# An antibody meets an arginine on a DUF4176 protein

An arginine on a loop of the target, a DUF4176 domain-containing protein from Butyrivibrio, sat at the center of this binding site. The starting binder, an antibody Fv, surrounded it with acidic side chains from both its heavy and light chains. Every structure and binding outcome here is a prediction from a modeled interface, not a measurement.

Target sequence: MEKILPIGSVVKVKNLKKYMMIFGYLQSHGAHPDVCFDYVGVPYPEGNIDLRAHFGFQRSDIEQVVFEGYRDDDFEGIEKLFEIKDTYMKEKRKGEENQ

Starting design: VH: QVQLQESGPGLVKPSETLSLTCTVSGGSISGGGYDWGWIRQPPGKGLEWIGSILYNGSTLYNPSLKSRVTISVDTSKNQFSLKMNSMTAADTAVYYCAREVPNSWLWRDDPPQGGFDYWGQGTLVTVSS VL: QSALTQPPSVSGAPGQRVAISCTGSSANLEGGYDLHWYQQLPRTAPKLLIYGDSKRPSGVPDRFSGSQSGTSASLVITGLQPEDEADYFCQSYDILQSADVFGTGTKVTVL

Backbone model:
Amino acid sequence: MEKILPIGSVVKVKNLKKYMMIFGYLQSHGAHPDVCFDYVGVPYPEGNIDLRAHFGFQRSDIEQVVFEGYRDDDFEGIEKLFEIKDTYMKEKRKGEENQ
Amino acid sequence: QVQLQESGPGLVKPSETLSLTCTVSGGSISGGGYDWGWIRQPPGKGLEWIGSILYNGSTLYNPSLKSRVTISVDTSKNQFSLKMNSMTAADTAVYYCAREVPNSWLWRDDPPQGGFDYWGQGTLVTVSS
Amino acid sequence: QSALTQPPSVSGAPGQRVAISCTGSSANLEGGYDLHWYQQLPRTAPKLLIYGDSKRPSGVPDRFSGSQSGTSASLVITGLQPEDEADYFCQSYDILQSADVFGTGTKVTVL
């Protein structure tokens, strides 16, 4: 499993021109109704200027971690949520392959 | 195939309010994650973006027009609408509605798509007394 | 006024190469948002020609190509044909104004 990055992390995302600061987790978007995005980022350094500044992407889309944000023991809760998501997605793919 | 069609009056008196409606067919206005925009073009001139209603119901407006523009959606009729107050002769233009492909949410592949990929045929609005 | 500037016109003979520039600012072209191009034939609605700086929608010939670098972008038409006579507009997003912005437009004339 790829490491989950804390909010405030700054990353280079495949096919995006700007560095992204991670500010959210586990979000969906109507253009991709069956997808749960790992991260929601905002462009660095502008931040959350407007609604079009929200970018959804997956762990696998990250090419570089420029800065890793703050984490403490409370972050374990976030890691557990991702474990639940990853288990669900693995079981869903397994069910679809058997059909 | 998605099609867009503008409807509304072709003539508006100065100081009155323009109301236009865009009817979407061949696809749903909601649930697909698209944005929906209004663009105008004065005769013989360039394109000016008026505003868009985004996939989540939020709106963005051209700052120069923002004080007099409202864009709304009626999902039950599969329509979105433009309301523009205080019309003047400078507002005479062809008004287009168009679908905007969102370019801010990745899915597996190539760079985010974007741009206005389907346009209505346009409707001329003349502001005259 | 538009934040994206294009030459008012360019021309070429059939078979030649023409290029259309689109010049912006750090808030739109260098702001990290994609640039798109539209073709508008006489008395018709605009049509998406290039999206994502350089990508062609299905049905657009490969003689149309786009590129972007810094505050400048370019649409190139190779093998110019009579049906390419049209107005061409660039378009991007201006993050400081939270607004879609169209270029001033370029008329291509085929000689």

Numbering runs sequentially along each chain and follows no antibody scheme. The arginine, target Arg52, formed salt bridges with heavy Asp35, heavy Glu100 and light Asp100. Nearby, the heavy chain's CDR-H3 loop lay along target His54 to Gly56, while the light chain reached target Lys17 and Asp50. Each round mutated the working design, the best one so far.

## Round 1: heavy Trp105 to Glu, light Tyr93 to Asn

With heavy Trp105 to Glu and light Tyr93 to Asn, predicted binding worsened. Trp105, in CDR-H3, had nestled against target His29, Phe37, Val40, His54 and Gly56. Tyr93, in CDR-L3, had hydrogen-bonded to target Asp50 and leaned on Arg52. The variant had no reliable pose, but small polar groups probably replaced those broad rings poorly.

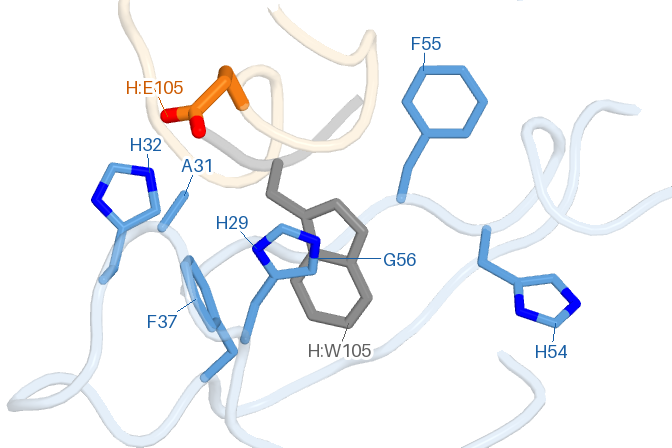
Heavy Trp105 to Glu, laid onto the earlier pose near target His29, Phe37 and His54, with the old side chain gray, the new one orange and target residues blue. Each close-up shows one of several predicted models, with close polar atoms joined by dashes; a bond that most other predictions lack is treated as absent in the text.

## Round 2: heavy Pro111 to Lys, light Ser98 to Met

With heavy Pro111 to Lys and light Ser98 to Met included, the binder was expected to underperform the working design. Ser98, in CDR-L3, had hydrogen-bonded to target Asp50, a job methionine is ill equipped for. Pro111 had no lasting target contact but may have stiffened CDR-H3. The new pose was too uncertain to interpret.

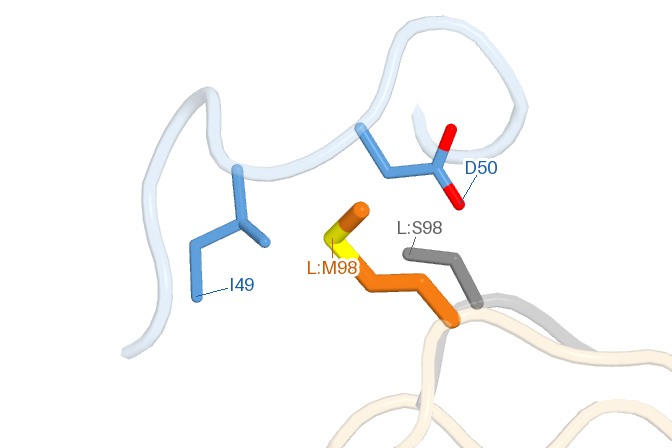
Light Ser98 to Met beside target Ile49 and Asp50.

## Round 3: heavy Tyr55 to Phe, light Ser98 to Asn

Modeling placed heavy Tyr55 to Phe with light Ser98 to Asn below the working design. Tyr55, in CDR-H2, had only grazed target His29. Asparagine can donate a hydrogen bond, but perhaps not from where serine met target Asp50. No dependable pose emerged to check this.

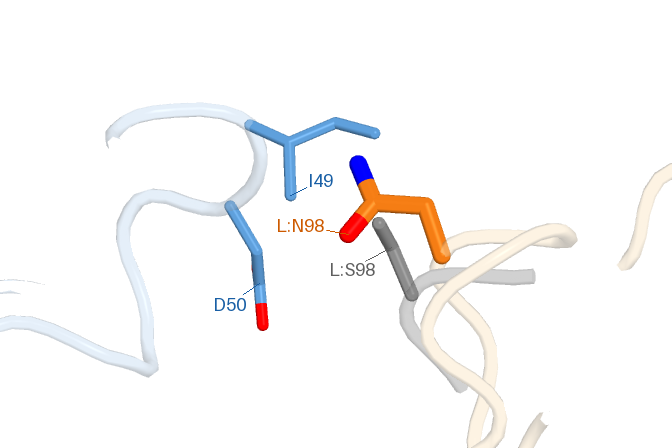
Light Ser98 to Asn beside target Ile49 and Asp50.

## Round 4: heavy Leu106 to Lys, light Tyr33 to Phe

For heavy Leu106 to Lys with light Tyr33 to Phe, the result was a predicted gain, and both were carried forward. In CDR-L1, Phe33 gave up tyrosine's hydrogen bond to the target Arg52 backbone but packed against Arg52, Ala53 and Phe55, suggesting that a plain ring suited this spot. Its backbone still bonded to target Lys17.

In CDR-H3, Lys106 kept leucine's contact with target Leu16 but lost those with Gly56 and Asp61. Elsewhere, light Glu30 gained a backbone hydrogen bond to target Lys18. Neither mutation could be credited alone.

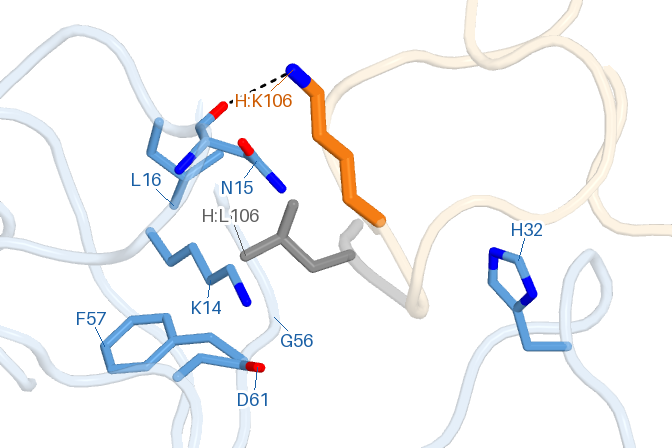
Heavy Leu106 to Lys near target Leu16, Gly56 and Asp61.

## Round 5: heavy Gly31 to Ser, light Ser98 to Tyr

What heavy Gly31 to Ser and light Ser98 to Tyr did was sharply reduce predicted binding. Gly31, in CDR-H1, had just brushed target Gly30. The model could not place the variant, but with methionine, asparagine and tyrosine all in losing pairs, serine's small size may have mattered beside target Asp50.

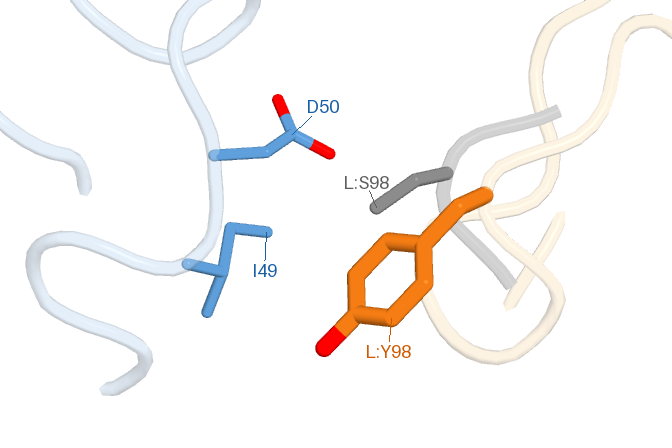
Light Ser98 to Tyr beside target Ile49 and Asp50.

## Round 6: light Asp53 to Glu, light Tyr93 to Phe

Light Asp53 to Glu and Tyr93 to Phe made computed binding much worse. Asp53, in CDR-L2, had formed a salt bridge with target Lys17, and glutamate holds the same charge farther out. Phenylalanine lacks the hydroxyl that Tyr93 offered target Asp50. Though both swaps were conservative, no convincing pose remained.

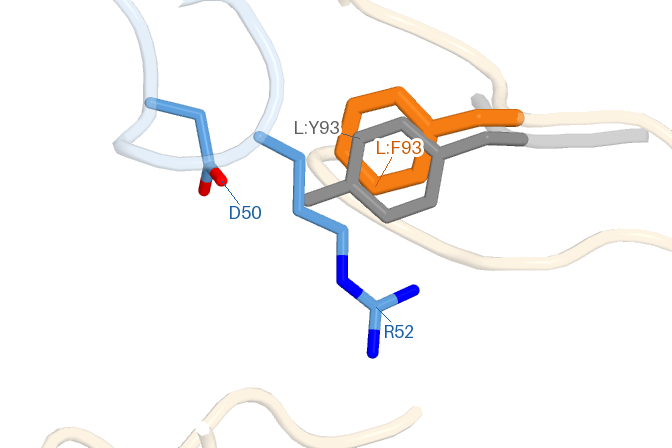
Light Tyr93 to Phe near target Asp50 and Arg52.

## Round 7: heavy Tyr55 to Ser, heavy Ser104 to Asn

Carrying heavy Tyr55 to Ser and Ser104 to Asn, the binder was predicted to outbind the working design, so both stayed. Asn104, in CDR-H3, preserved serine's contacts with target His54, Phe55 and Gly56 and added a hydrogen bond to the Arg52 backbone. Its longer reach may have outweighed the losses: Ser55 scarcely met target His29, where tyrosine had by then been packing, and heavy Trp105 dropped its bond to the target His54 backbone.

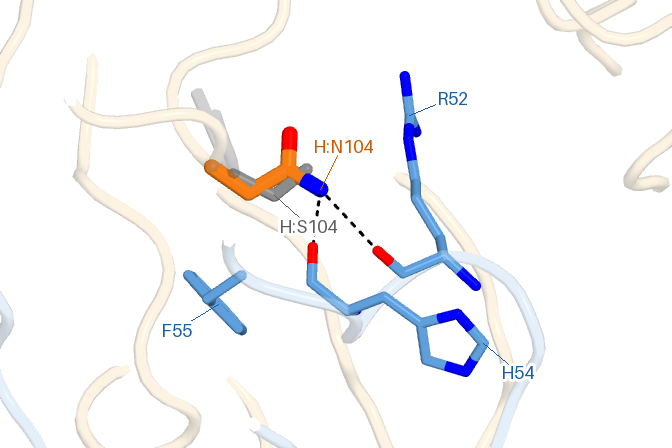
Heavy Ser104 to Asn beside target Arg52, His54 and Phe55.

## Round 8: heavy Gly32 to Ala, light Tyr93 to Leu

The prediction put heavy Gly32 to Ala with light Tyr93 to Leu far below the working design. Ala32, in CDR-H1, skimmed target Gly30 and Ala31 as glycine had. Leu93 still touched target Asp50 but lost the hydrogen bond and the packing on Arg52.

Heavy Asp35 and Glu100 also lost their salt bridges to target Arg52, and heavy Lys106 lost one it had acquired with target Asp61. Tyr93 may have helped hold the arginine among its acidic partners.

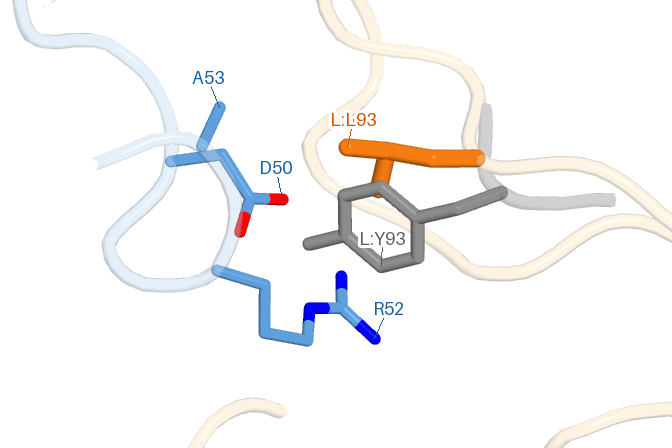
Light Tyr93 to Leu near target Asp50, Arg52 and Ala53.

## Round 9: heavy Gly33 to Ile, light Asp53 to Trp

Heavy Gly33 to Ile with light Asp53 to Trp gave a large predicted loss. Gly33, in CDR-H1, had skirted target His29 to Ala31, where a branched side chain might not fit. Tryptophan removed a negative partner of target Lys17. Without a trustworthy pose, either explanation was possible.

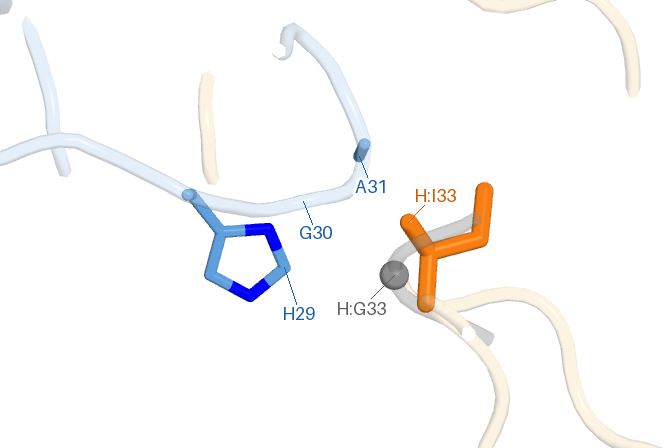
Heavy Gly33 to Ile near target His29, Gly30 and Ala31.

## Round 10: light Tyr93 to Arg, light Asp100 to Gln

Light Tyr93 to Arg and Asp100 to Gln cut modeled binding steeply. Both CDR-L3 residues had contacted target Arg52. The pair removed a negative charge and added a positive one beside that arginine, which plausibly explained why no clear binding mode survived.

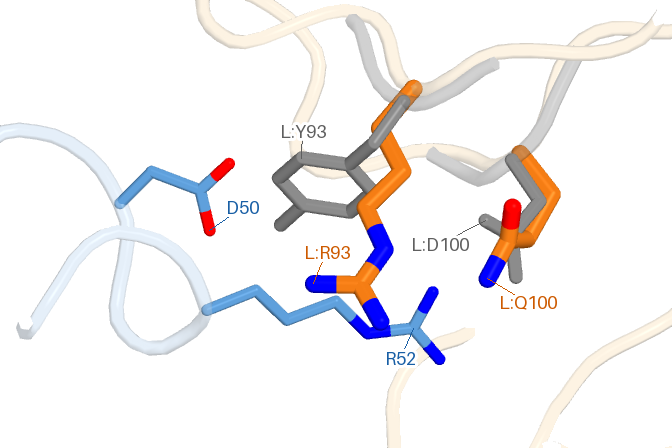
Light Tyr93 to Arg and Asp100 to Gln near target Asp50 and Arg52.

## Round 11: heavy Asn104 to Thr, heavy Trp105 to Phe

After heavy Asn104 to Thr and Trp105 to Phe, predicted binding declined. Thr104 held on to target His54, Phe55 and Gly56 but no longer bonded to the Arg52 backbone. Phe105 packed on target His29, Phe37 and Gly56 but lost Gln27, Val40 and a backbone bond to His32. Both side chains seemed to fall short.

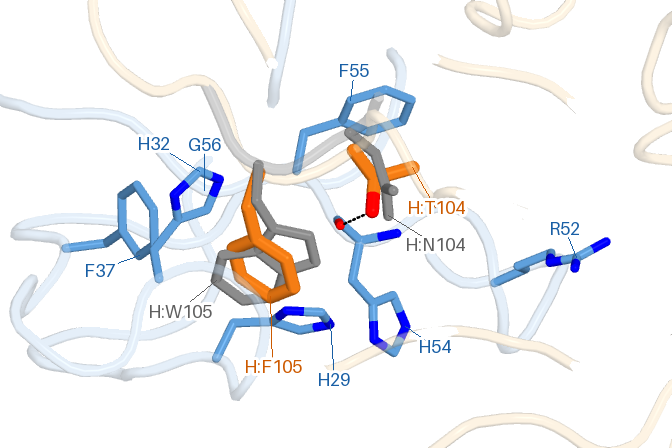
Heavy Asn104 to Thr and Trp105 to Phe near target His29, Phe37, Arg52 and His54.

## Round 12: heavy Gly32 to Ile, heavy Leu54 to Lys

With heavy Gly32 to Ile and Leu54 to Lys, the binder was expected to trail the working design badly. Leu54, in CDR-H2, had rested against target Arg52, which would tend to repel a lysine. Isoleucine added bulk near target Gly30 and Ala31. The pose was unresolved, so both explanations were tentative.

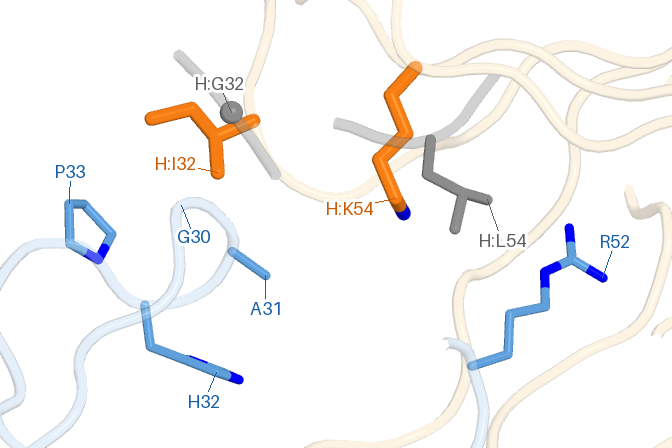
Heavy Gly32 to Ile and Leu54 to Lys near target Gly30, Ala31 and Arg52.

## Round 13: heavy Asn104 to Pro, heavy Arg108 to Thr

Heavy Asn104 to Pro with Arg108 to Thr came out below the working design in the model. Proline has neither a backbone NH nor a polar side chain, and it lost the hydrogen bonds to target Arg52, His54 and Gly56, keeping only the packing on Phe55. Farther along CDR-H3, Thr108 remained as marginal to target Asp61 as arginine had been, while heavy Lys106 lost its hold on target Lys14 and Asp61.

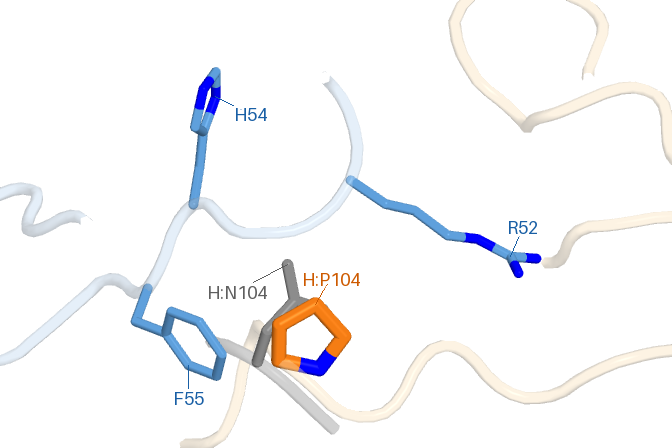
Heavy Asn104 to Pro beside target Arg52, His54 and Phe55.

## Round 14: heavy Trp105 to Leu, light Asp34 to Val

The heavy Trp105 to Leu and light Asp34 to Val variant showed a heavy predicted loss. Leucine offered less surface to the patch around target Phe37, and valine could not replace the salt bridge from Asp34, in CDR-L1, to target Lys17. The model found no firm placement.

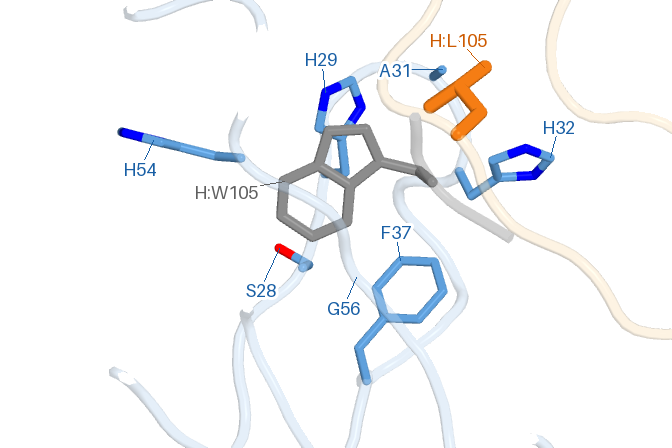
Heavy Trp105 to Leu near target His29, His32, Phe37 and His54.

## Round 15: heavy Trp105 to Leu, light Gly31 to Asp

Pairing heavy Trp105 to Leu with light Gly31 to Asp reduced predicted binding, though less severely. Leu105 packed on target His29, His32 and Phe37 but missed Gln27, Val40 and Gly56. Asp31, in CDR-L1, hovered near target Lys18 and Pro43, as glycine had. The milder loss hinted that removing light Asp34 had added to the previous round's cost.

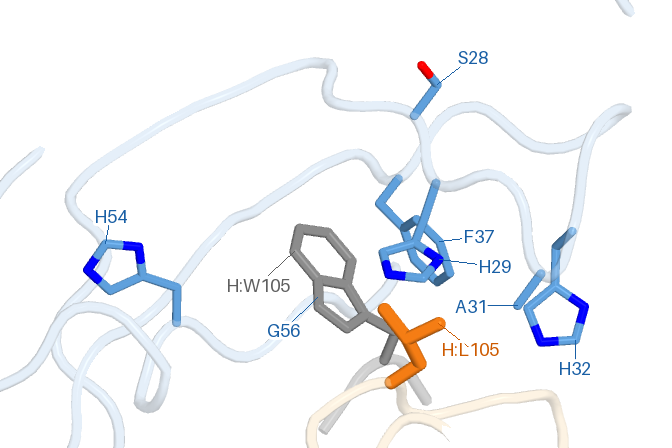
Heavy Trp105 to Leu near target His29, His32, Phe37 and Gly56.

## Round 16: heavy Trp107 to Arg, light Gly31 to Ser

With heavy Trp107 to Arg and light Gly31 to Ser, predicted binding improved, and both joined the working design. Arg107, in CDR-H3, retained tryptophan's packing on target His32 and Val35 and also reached Phe37, perhaps because its long side chain could lie along the rings. Ser31 stayed peripheral.

Heavy Asp110 gained a hydrogen bond to target His32, and heavy Trp105 recovered its bond to the target His54 backbone. Heavy Lys106 shed several contacts, suggesting that the loop had resettled.

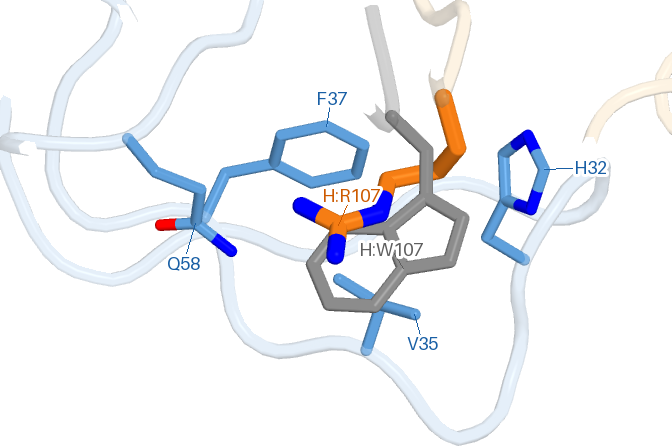
Heavy Trp107 to Arg beside target His32, Val35 and Phe37.

## Round 17: heavy Gly33 to Phe, light Leu35 to Phe

A binder bearing heavy Gly33 to Phe and light Leu35 to Phe was expected to fall far short of the working design. Gly33 had lain close to target His29 to Ala31, and Leu35, in CDR-L1, at the fringe of target Lys17. Added rings may have crowded these edges, though no credible pose was available to show it.

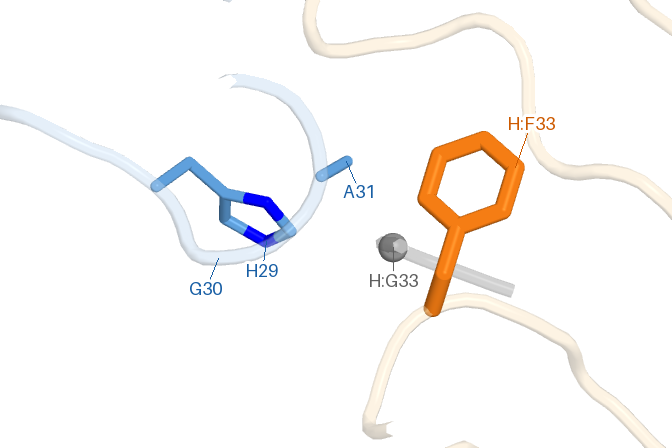
Heavy Gly33 to Phe near target His29, Gly30 and Ala31.

## Round 18: heavy Pro102 to Thr, heavy Arg108 to Asp

Modeling placed heavy Pro102 to Thr with Arg108 to Asp above the working design, and both were kept. Neither original CDR-H3 residue had held a steady target contact. Thr102 only brushed target Arg52, but Asp108 formed a salt bridge with target Lys14 and a hydrogen bond to Asn15. The charge reversal probably helped, despite bringing a like charge near target Asp61.

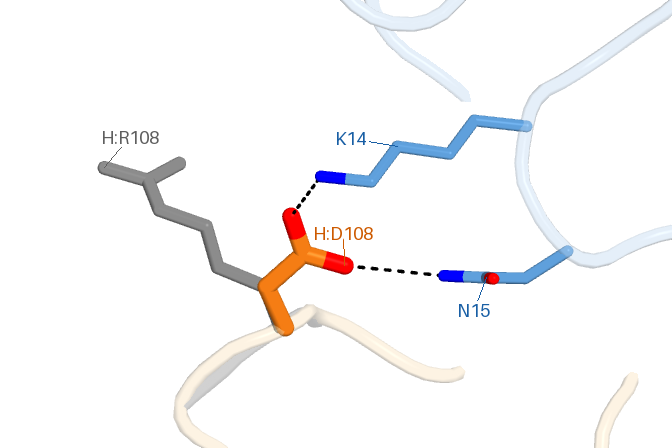
Heavy Arg108 to Asp beside target Lys14 and Asn15.

## The final design

The best design combined the mutations from rounds 4, 7, 16 and 18. It was predicted to bind far better than the start, with a confidently modeled interface.

Final design: VH: QVQLQESGPGLVKPSETLSLTCTVSGGSISGGGYDWGWIRQPPGKGLEWIGSILSNGSTLYNPSLKSRVTISVDTSKNQFSLKMNSMTAADTAVYYCAREVTNNWKRDDDPPQGGFDYWGQGTLVTVSS VL: QSALTQPPSVSGAPGQRVAISCTGSSANLESGFDLHWYQQLPRTAPKLLIYGDSKRPSGVPDRFSGSQSGTSASLVITGLQPEDEADYFCQSYDILQSADVFGTGTKVTVL

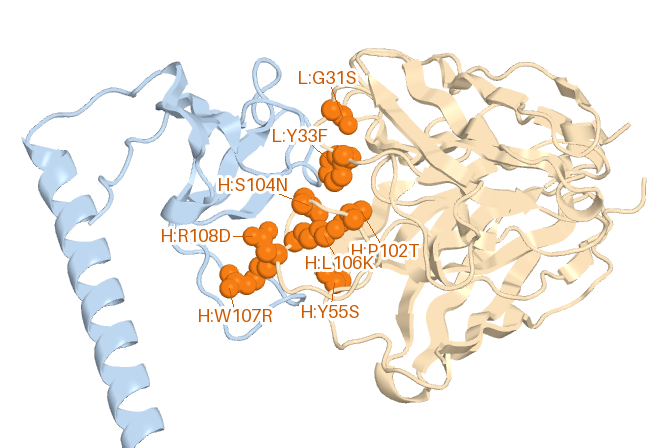
The final complex, with the target pale blue, the binder pale orange and side chains that differ from the start as orange spheres.

## What this target wants

The predictions favored enclosing target Arg52 with acids at heavy 35, heavy 100 and light 100, and with packing from heavy Leu54, heavy Leu60, light Phe33 and light Tyr93. Target Asp50 was best served by the hydroxyls of light Tyr93 and Ser98. Target Lys17 suited nearby aspartates, especially light Asp53, which kept its salt bridge in the final model.

In the heavy chain's CDR-H3, the models favored asparagine at 104 to bond with the target backbone, tryptophan at 105 to cover the patch around target Phe37, arginine at 107 along target His32, and aspartate at 108 facing target Lys14.

They disfavored positive charge beside target Arg52, smaller side chains at heavy 105, replacements for light Tyr93 or Ser98, and added bulk at heavy glycines 31 to 33. Since the mutations came in pairs, each preference remains an inference about its position.